# Designing a nanobody against a nuclear transport factor 2 family protein

The target was a nuclear transport factor 2 family protein from Aestuariivirga sp.

Target sequence: MGLDPVALVVSYHKALNRYDAEEVKRFFAPDARYLSPGVNGAIAGRDAIIAAFSAYFAEHPDQHAVDESIVALNPCAARSVWRLAATSTSTGEAYERRGTETVTFDESGLIVSVVVEDQ

Starting nanobody, numbered sequentially along the chain: QVQLVESGGSLVQPGGSLRLSCAASGRTLSYYIIGWFRQAPGKEREFVAAINWSGGSTNYADSAKGRFTLSRDNTKNTVYLQMNSLKPDDTAVYYCAAGFPFFPLTSTGGVDYWGQGTQVTVSS

Modelled complex:
């Protein structure tokens, strides 16, 4: 089965930038995990991941992320270096946030793992 | 919006103990990782410790391991940093921080909300 993990990450990130939690949900396998290696703060399961995204979109309605690069790590995984621009709700000033994430897919093309790393 | 208010900073002698508190208010805290950073004079803010609010999982910087313990009280929406065996090098302003798990909290880039800071001074 030939996956294009770079194209899948592009589609996933476009869905995130539309702030549509139900659209985003369709990318995830039911038992997917969302991990941050800086804290042992993994979110386990699709429903919990989507609930967290819904809360995030409500609190950050003007954020927009851009992939600076996306590279395939293997046929089922890709890594993105991204930046995100938003307006601080407390100061009204623009700010930028940067990060790296690795997205791993099952054979059907659903996300089974997202790992966020420090830039 | 989430607001974070630190308390408990004071002057202590080397070898002493101190407990910092971070009272959180705002939207549902279960979506946040809550933690502590510190900033010594002339240095950048550095990660100290963080706790996943919902799962209770903790992560500690190497400088904190074995001496500091992070805990939470969900009924008071408060995170505690128990600091034992304090050293002069622990002198800093300690900041409570919160972020979504979509960004690592081990750097300032992962922080969505900051407290105002509380001063800890370790000297004889």
């Amino acid at each position: 089965m030939g996956l294009d993990p770079v194209a899948l990450v592009v589609s996933y990130h476009k869905a995130l930038n539309r702030y549509d939690a139900e659209e985003v949900k369709r990318f995830f396998a039911p038992d997917a995990r969302y991990l941050s290696p800086g804290v042992n703060g993994a979110i386990a399961g699709r429903d919990a991941i989507i609930a967290a995204f819904s809360a995030y979109f409500a609190e950050h309605p003007d954020q927009h992320a851009v992939d600076e690069s996306i590279v395939a790590l293997n046929p089922c995984a890709a890594r993105s270096v991204w930046r995100l621009a938003a307006t601080s709700t407390s100061t009204g000033e623009a700010y930028e946030r940067r990060g790296t994430e690795t997205v791993t897919f099952d054979e059907s093309g659903l996300i089974v793992s997202v790992v966020v790393e420090d830039q | 919006q989430v607001q974070l208010v630190e308390s408990g900073g004071s002057l202590v002698q080397p070898g002493g103990s101190l407990r910092l508190s971070c009272a959180a208010s705002g939207r549902t805290l279960s979506y946040y990782i809550i933690g502590w950073f510190r900033q010594a004079p002339g240095k950048e803010r550095e990660f100290v410790a963080a706790i996943n609010w919902s799962g209770g999982s903790t992560n500690y910087a190497d400088s904190a391991k074995g001496r500091f313990t992070l805990s939470r009280d969900n009924t008071k929406n408060t995170v505690y940093l128990q600091m034992n065996s304090l050293k002069p090098d622990d002198t800093a302003v300690y900041y409570c921080a919160a972020g979504f798990p979509f960004f690592p909290l081990t750097s300032t880039g992962g922080v969505d909300y900051w407290g105002q800071g509380t001063q800890v001074t370790v000297s004889s």

Nothing here was measured in a lab: the structures and the effects on binding are all computational predictions.

1. The first variant combined Pro101→Arg and Phe102→Trp in the nanobody's CDR3 loop. Pro101 had rested against target Ile43, and Phe102 against target Tyr34, Ala52, Phe53 and Tyr56. In the prediction, the variant seemed to bind less strongly than the starting design. It could not be placed reliably on the target. A charge or a larger ring may fit this nonpolar patch poorly, but the two effects were not separated.

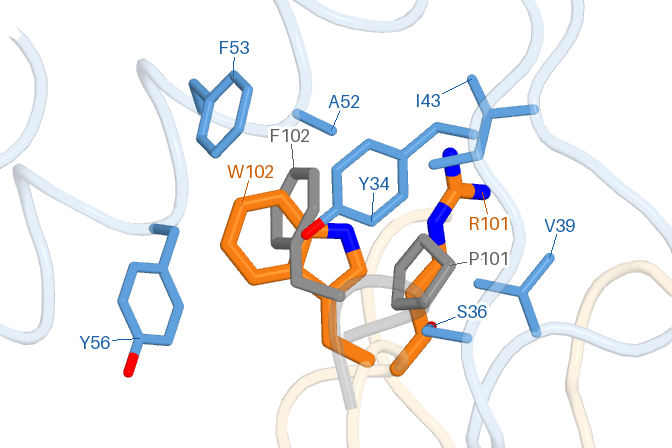
Pro101→Arg and Phe102→Trp with target Tyr34, Ile43, Ala52, Phe53 and Tyr56, showing old side chains in gray, new ones in orange and target residues in blue. In every panel, a dashed line is a polar contact in that particular model; the text goes by what most predictions agree on, which may be fewer bonds.

2. Tyr32→Asn in CDR1 and Tyr113→Lys in CDR3 replaced tyrosines that each hydrogen-bonded to target Glu59. The model output was severely impaired binding compared with the starting design. No trustworthy complex emerged, so neither substitution could be singled out as the cause.

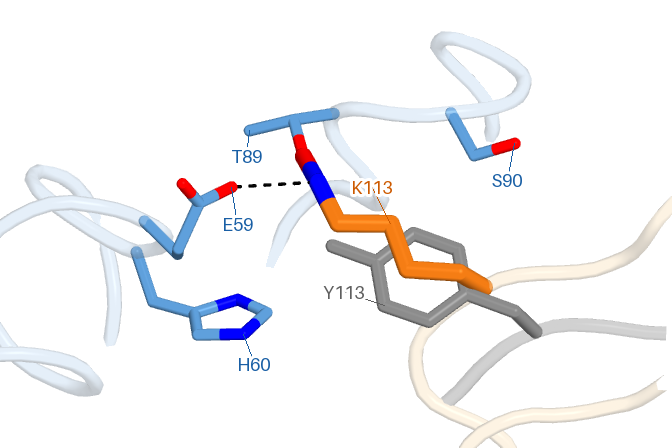
Tyr113→Lys with target Glu59, His60, Thr89 and Ser90.

3. Arg27→Gly removed a CDR1 salt bridge to target Glu59, while Leu105→Asn replaced a CDR3 residue that grazed target Val39. Swapped into the starting design, the pair left predicted binding about the same and was not kept. Gly27 had no lasting contact, and Asn105 only brushed target Val39, Arg97 and Asp118. New backbone hydrogen bonds from CDR3 to target Ser36 and Arg97 may have offset the losses.

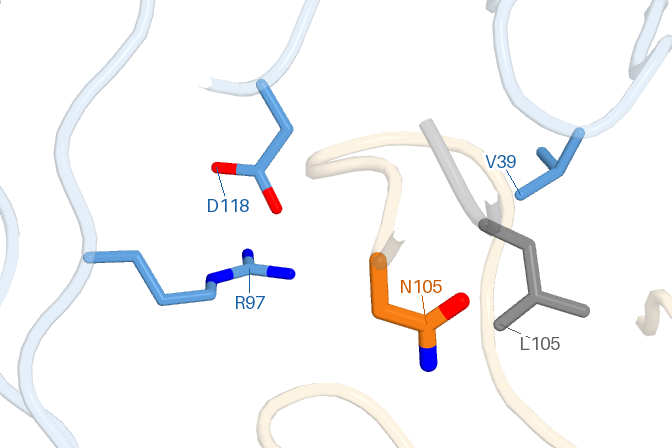
Leu105→Asn with target Val39, Arg97 and Asp118.

4. Tyr32→Phe removed just the hydroxyl from a nanobody residue that hydrogen-bonded to target Glu59. In this mutant, computed binding was roughly preserved, and the starting design stayed in place. Phe32 made no consistent contact with the target, which suggested that the hydrogen bond was dispensable.

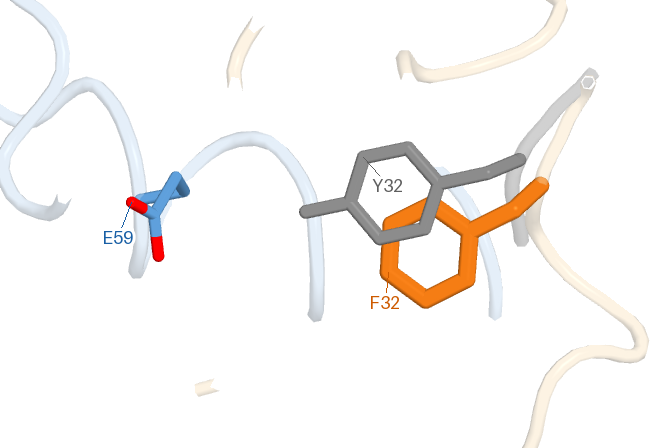
Tyr32→Phe with target Glu59.

5. Phe100→Ile changed a CDR3 residue that lay against the target's helical Ala55, Tyr56 and Glu59 and the adjoining His60. Predicted affinity fell sharply relative to the starting design. The model found no convincing placement for the variant. Isoleucine is hydrophobic too, but its short, branched shape probably could not cover the surface as a flat ring did.

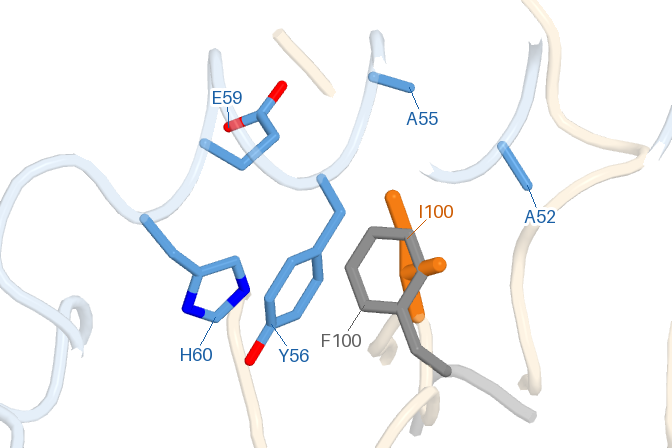
Phe100→Ile with target Ala52, Ala55, Tyr56, Glu59 and His60.

6. Phe100→Asn put a small polar side chain in place of the same ring, beside target Ala55 and Tyr56. This variant was expected to show weaker binding than the starting design, and its position on the target was again uncertain. With both a polar and an aliphatic replacement losing ground, the aromatic ring itself appeared to matter.

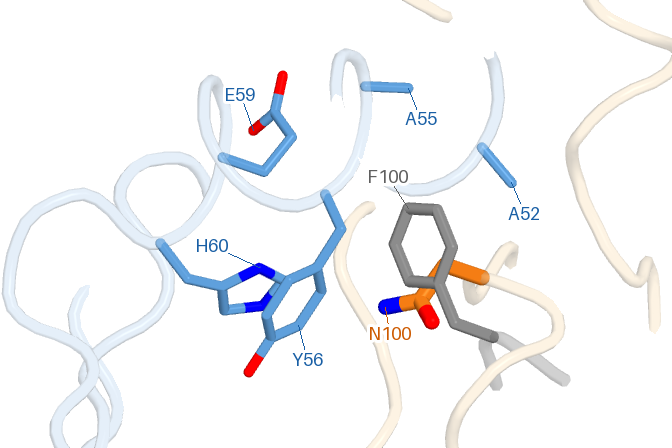
Phe100→Asn with target Ala52, Ala55, Tyr56, Glu59 and His60.

7. Phe102→Ile replaced the nanobody ring nestled among target Tyr34, Ala52, Phe53 and Tyr56. In the model, the variant appeared to bind less strongly than the starting design. No dependable arrangement was found, though a plausible reading is that this aromatic-lined site needs more than hydrophobicity alone.

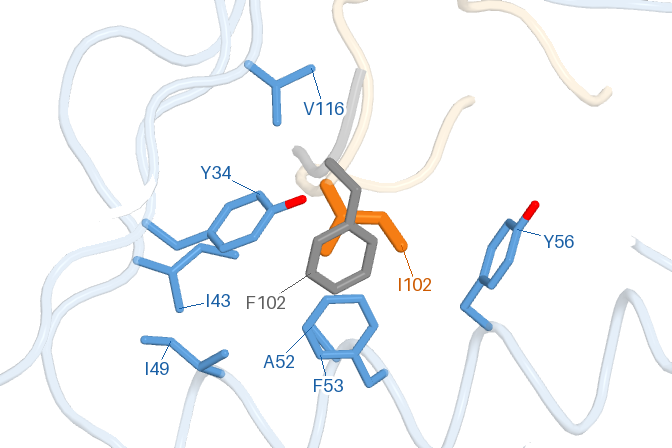
Phe102→Ile with target Tyr34, Ile43, Ala52, Phe53 and Tyr56.

8. Arg27→Lys kept the positive charge of the nanobody residue that paired with target Glu59. The model returned essentially unaltered binding, so the starting design remained the best so far. Lys27 formed no persistent contact. As in variant 3, losing this salt bridge seemed to cost little.

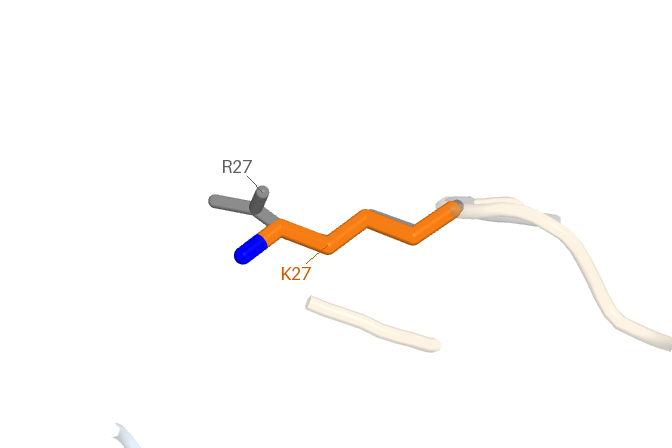
Arg27→Lys, with the old binder overlaid on the new pose and no target residue near enough to draw.

9. Val111→Tyr altered a CDR3 residue whose backbone hydrogen-bonded to target Arg97. Swapped into the starting design, it greatly boosted predicted binding, and this variant became the best design so far. Tyr111 itself only skimmed target Val39 and Arg97. However, the backbones of nanobody Phe103 and Pro104 gained hydrogen bonds to target Ser36, and nanobody Leu105 settled against target Val39. The tyrosine may have worked indirectly, by supporting a better loop shape.

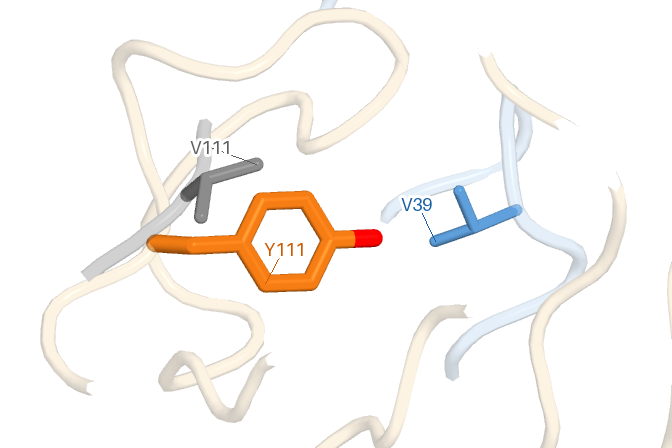
Val111→Tyr with target Val39.

10. Thr106→Pro, made on the Tyr111 design, replaced a residue that touched target Gly38 and hydrogen-bonded to target Asp118. The mutant's computed binding was diminished. Pro106 had no stable contact, and nanobody Phe47 and Ala50 lost their hold on target Val39. Proline has no hydrogen to donate and restricts the backbone, either of which could have unsettled the loop.

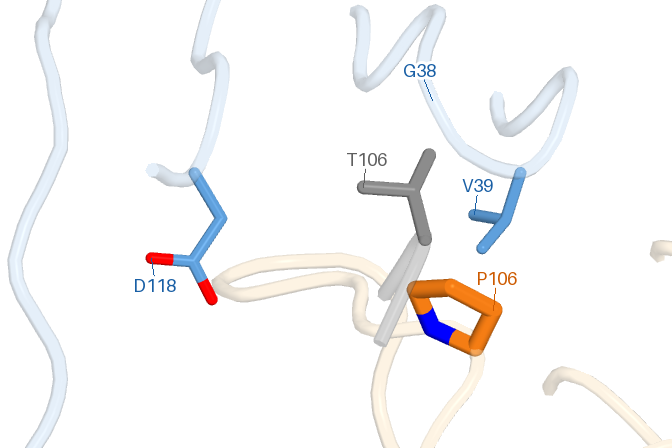
Thr106→Pro with target Gly38, Val39 and Asp118.

11. Phe102→Met exchanged the nanobody ring contacting target Tyr34, Ile43, Ala52, Phe53 and Tyr56 for a flexible chain. Predicted affinity fell relative to the best design so far. Met102 reached the same residues except Ile43. Like isoleucine, it probably could not reproduce phenylalanine's fit against the surrounding aromatic rings.

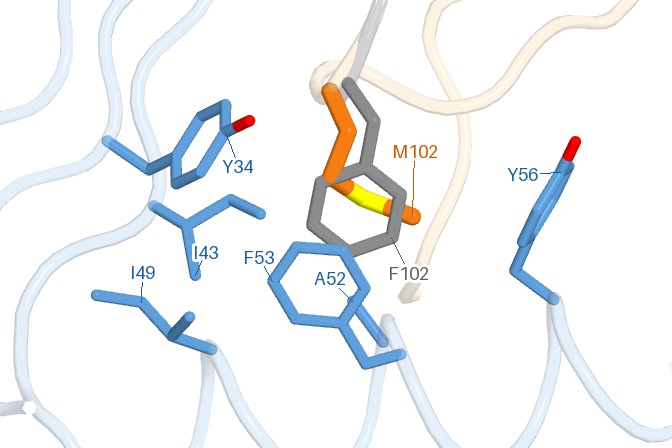
Phe102→Met with target Tyr34, Ile43, Ala52, Phe53 and Tyr56.

12. Tyr111→Ile replaced the nanobody tyrosine that lightly touched target Val39 and Arg97. The variant was expected to bind far more weakly than the best design so far. Ile111 only grazed target Thr91, and the backbone hydrogen bond from nanobody Pro104 to target Ser36 disappeared. Valine and isoleucine both branch next to the backbone, and may have suited this loop less well than tyrosine.

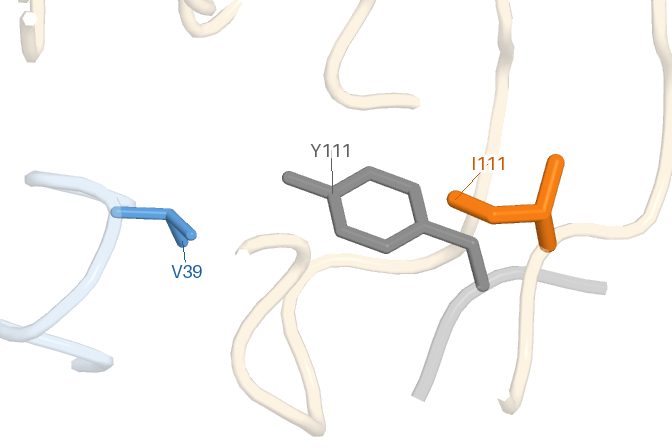
Tyr111→Ile with target Val39.

13. Ala50→Gln enlarged a small CDR2 residue that sat against target Val39. The resulting variant seemed, by prediction, to bind less strongly than the best design so far. Gln50 hydrogen-bonded to that valine's backbone, but nanobody Phe47 lost contact with it, and nanobody Asn59 lost its hydrogen bond to target Gly38. The longer polar chain probably disturbed a snug fit around this target loop.

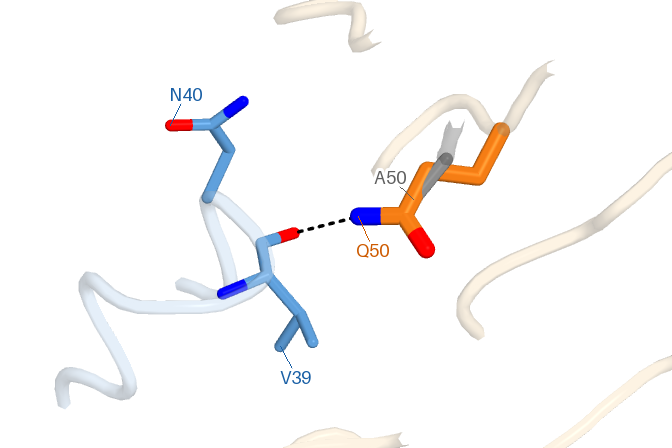
Ala50→Gln with target Val39 and Asn40.

14. Gly110→Asp added a negative charge at a CDR3 position in slight contact with target Arg97. Model output showed much the same binding as the best design so far, and the substitution was not kept. Asp110 hydrogen-bonded to the arginine through its backbone, with no salt bridge. Contacts around target Val39 and Asn40 were reshuffled, apparently for no net gain.

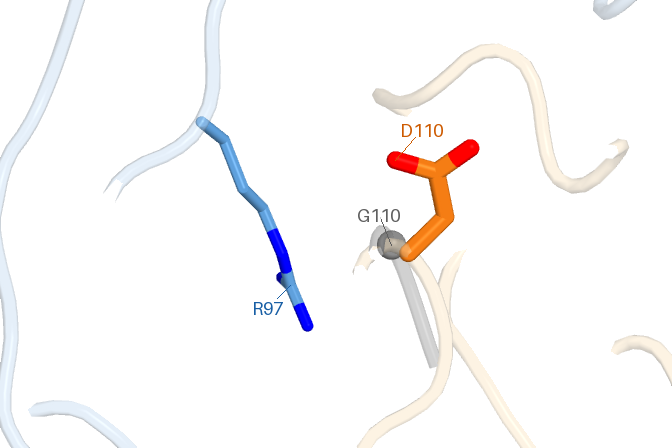
Gly110→Asp with target Arg97.

15. Pro104→Glu and Tyr113→Arg came together in CDR3. Pro104 had touched target Glu117 and Asp118 and made a backbone hydrogen bond to target Ser36, while Tyr113 had hydrogen-bonded to target Glu59. Swapped into the best design so far, the pair boosted predicted binding, and both were carried forward. Arg113 formed a salt bridge with Glu59, and the backbone of nanobody Tyr111 bonded to target Arg97. Glu104 lay against Asp118, an ordinarily unfavorable meeting of like charges. The salt bridge may have helped, but neither substitution was tested alone.

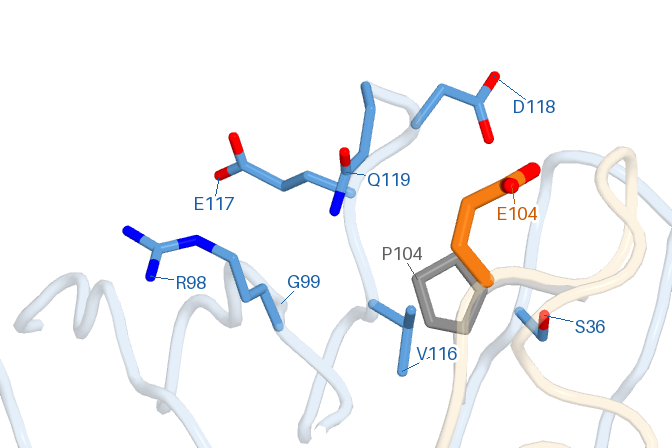
Pro104→Glu with target Ser36, Val116, Glu117, Asp118 and Gln119.

16. Tyr32→Ile changed a nanobody residue that by now only brushed target Glu59. The mutant's modelled binding stayed about level with the best design so far, and it was not adopted. Ile32 made no regular contact, supporting the inference from variant 4 that this side chain contributed little directly.

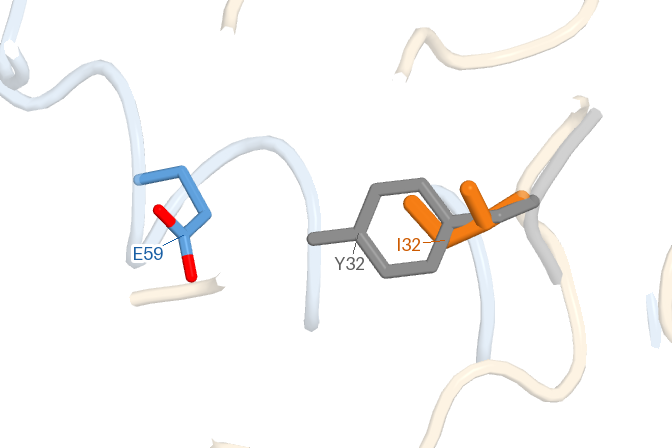
Tyr32→Ile with target Glu59.

17. Arg27→Ser and Leu105→Arg replaced a nanobody arginine in marginal contact with target Glu59 and a leucine resting on target Val39. Predicted affinity fell steeply relative to the best design so far. Ser27 made no sustained contact. Arg105 still touched Val39 but brought its positive charge near target Arg97, while nanobody Phe47 and Ala50 lost contact with the valine. Since position 27 had tolerated other changes, repulsion at 105 was the likelier cause, though it was not isolated.

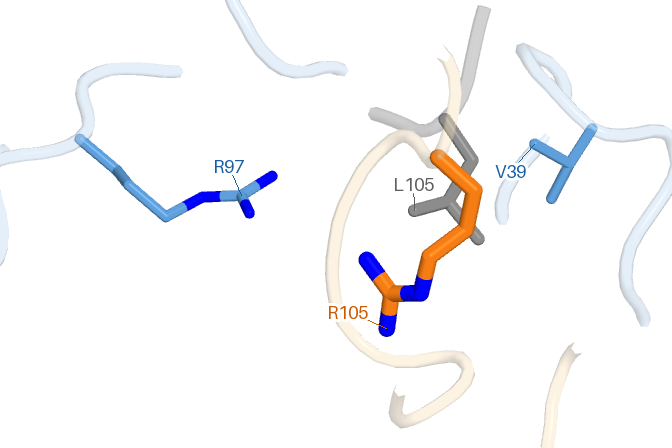
Leu105→Arg with target Val39 and Arg97.

18. Phe103→Leu and Asp112→Phe both altered CDR3. Phe103 had lain against target Tyr56, Trp82, Leu84 and Arg97, while Asp112 had hydrogen-bonded to target His60 and formed a salt bridge with Arg97. The variant was expected to show far weaker binding than the best design so far. It could not be docked with confidence, and losing the ring, the charge or both could have been responsible.

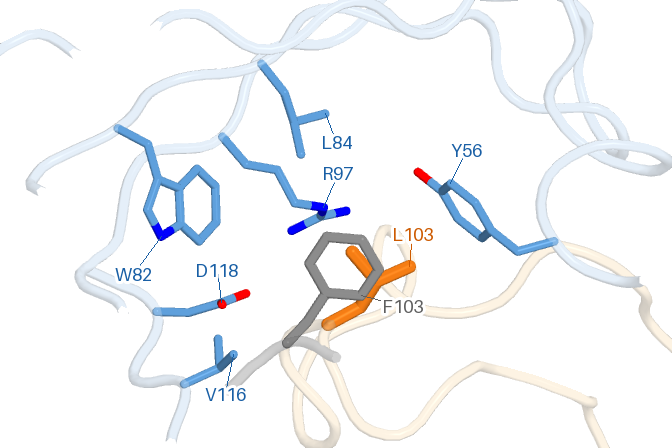
Phe103→Leu with target Tyr56, Trp82, Leu84 and Arg97.

The best design overall was variant 15, carrying Pro104→Glu, Val111→Tyr and Tyr113→Arg. It was predicted to bind far better than the starting nanobody, with moderate confidence in the modelled interface.

Final sequence: QVQLVESGGSLVQPGGSLRLSCAASGRTLSYYIIGWFRQAPGKEREFVAAINWSGGSTNYADSAKGRFTLSRDNTKNTVYLQMNSLKPDDTAVYYCAAGFPFFELTSTGGYDRWGQGTQVTVSS

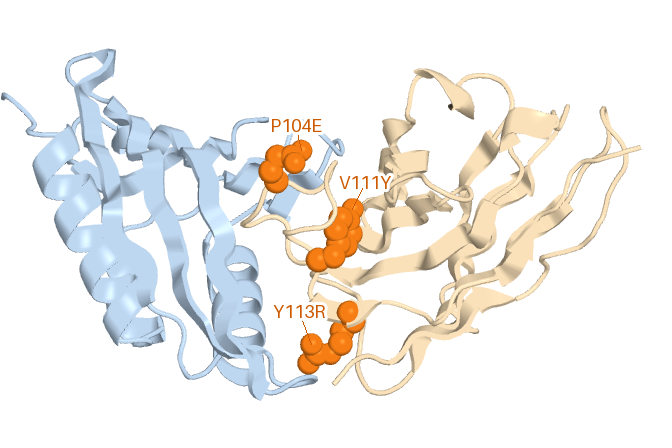
The whole final complex, with the target in pale blue, the binder in pale orange and the side chains that differ from the start as orange spheres.

For this target, the predictions favored an aromatic core in CDR3: Phe100 against target Ala55 and Tyr56, and Phe102 among target Tyr34, Ala52, Phe53 and Tyr56. At position 111 they strongly preferred tyrosine to valine or isoleucine. Around target Gly38 and Val39, they favored small Ala50 over glutamine and Thr106 over proline. Nanobody positions 27 and 32 appeared more forgiving.

Evidence from paired substitutions was less certain, but supported keeping Pro101 beside target Ile43, Phe103 against target Trp82 and Leu84, Asp112 opposite target Arg97, and Arg113 opposite target Glu59, accompanied by Glu104. The predictions argued against trading the core rings for nonaromatic side chains, crowding target Val39 and, more tentatively, placing a positive charge at nanobody position 105 next to target Arg97.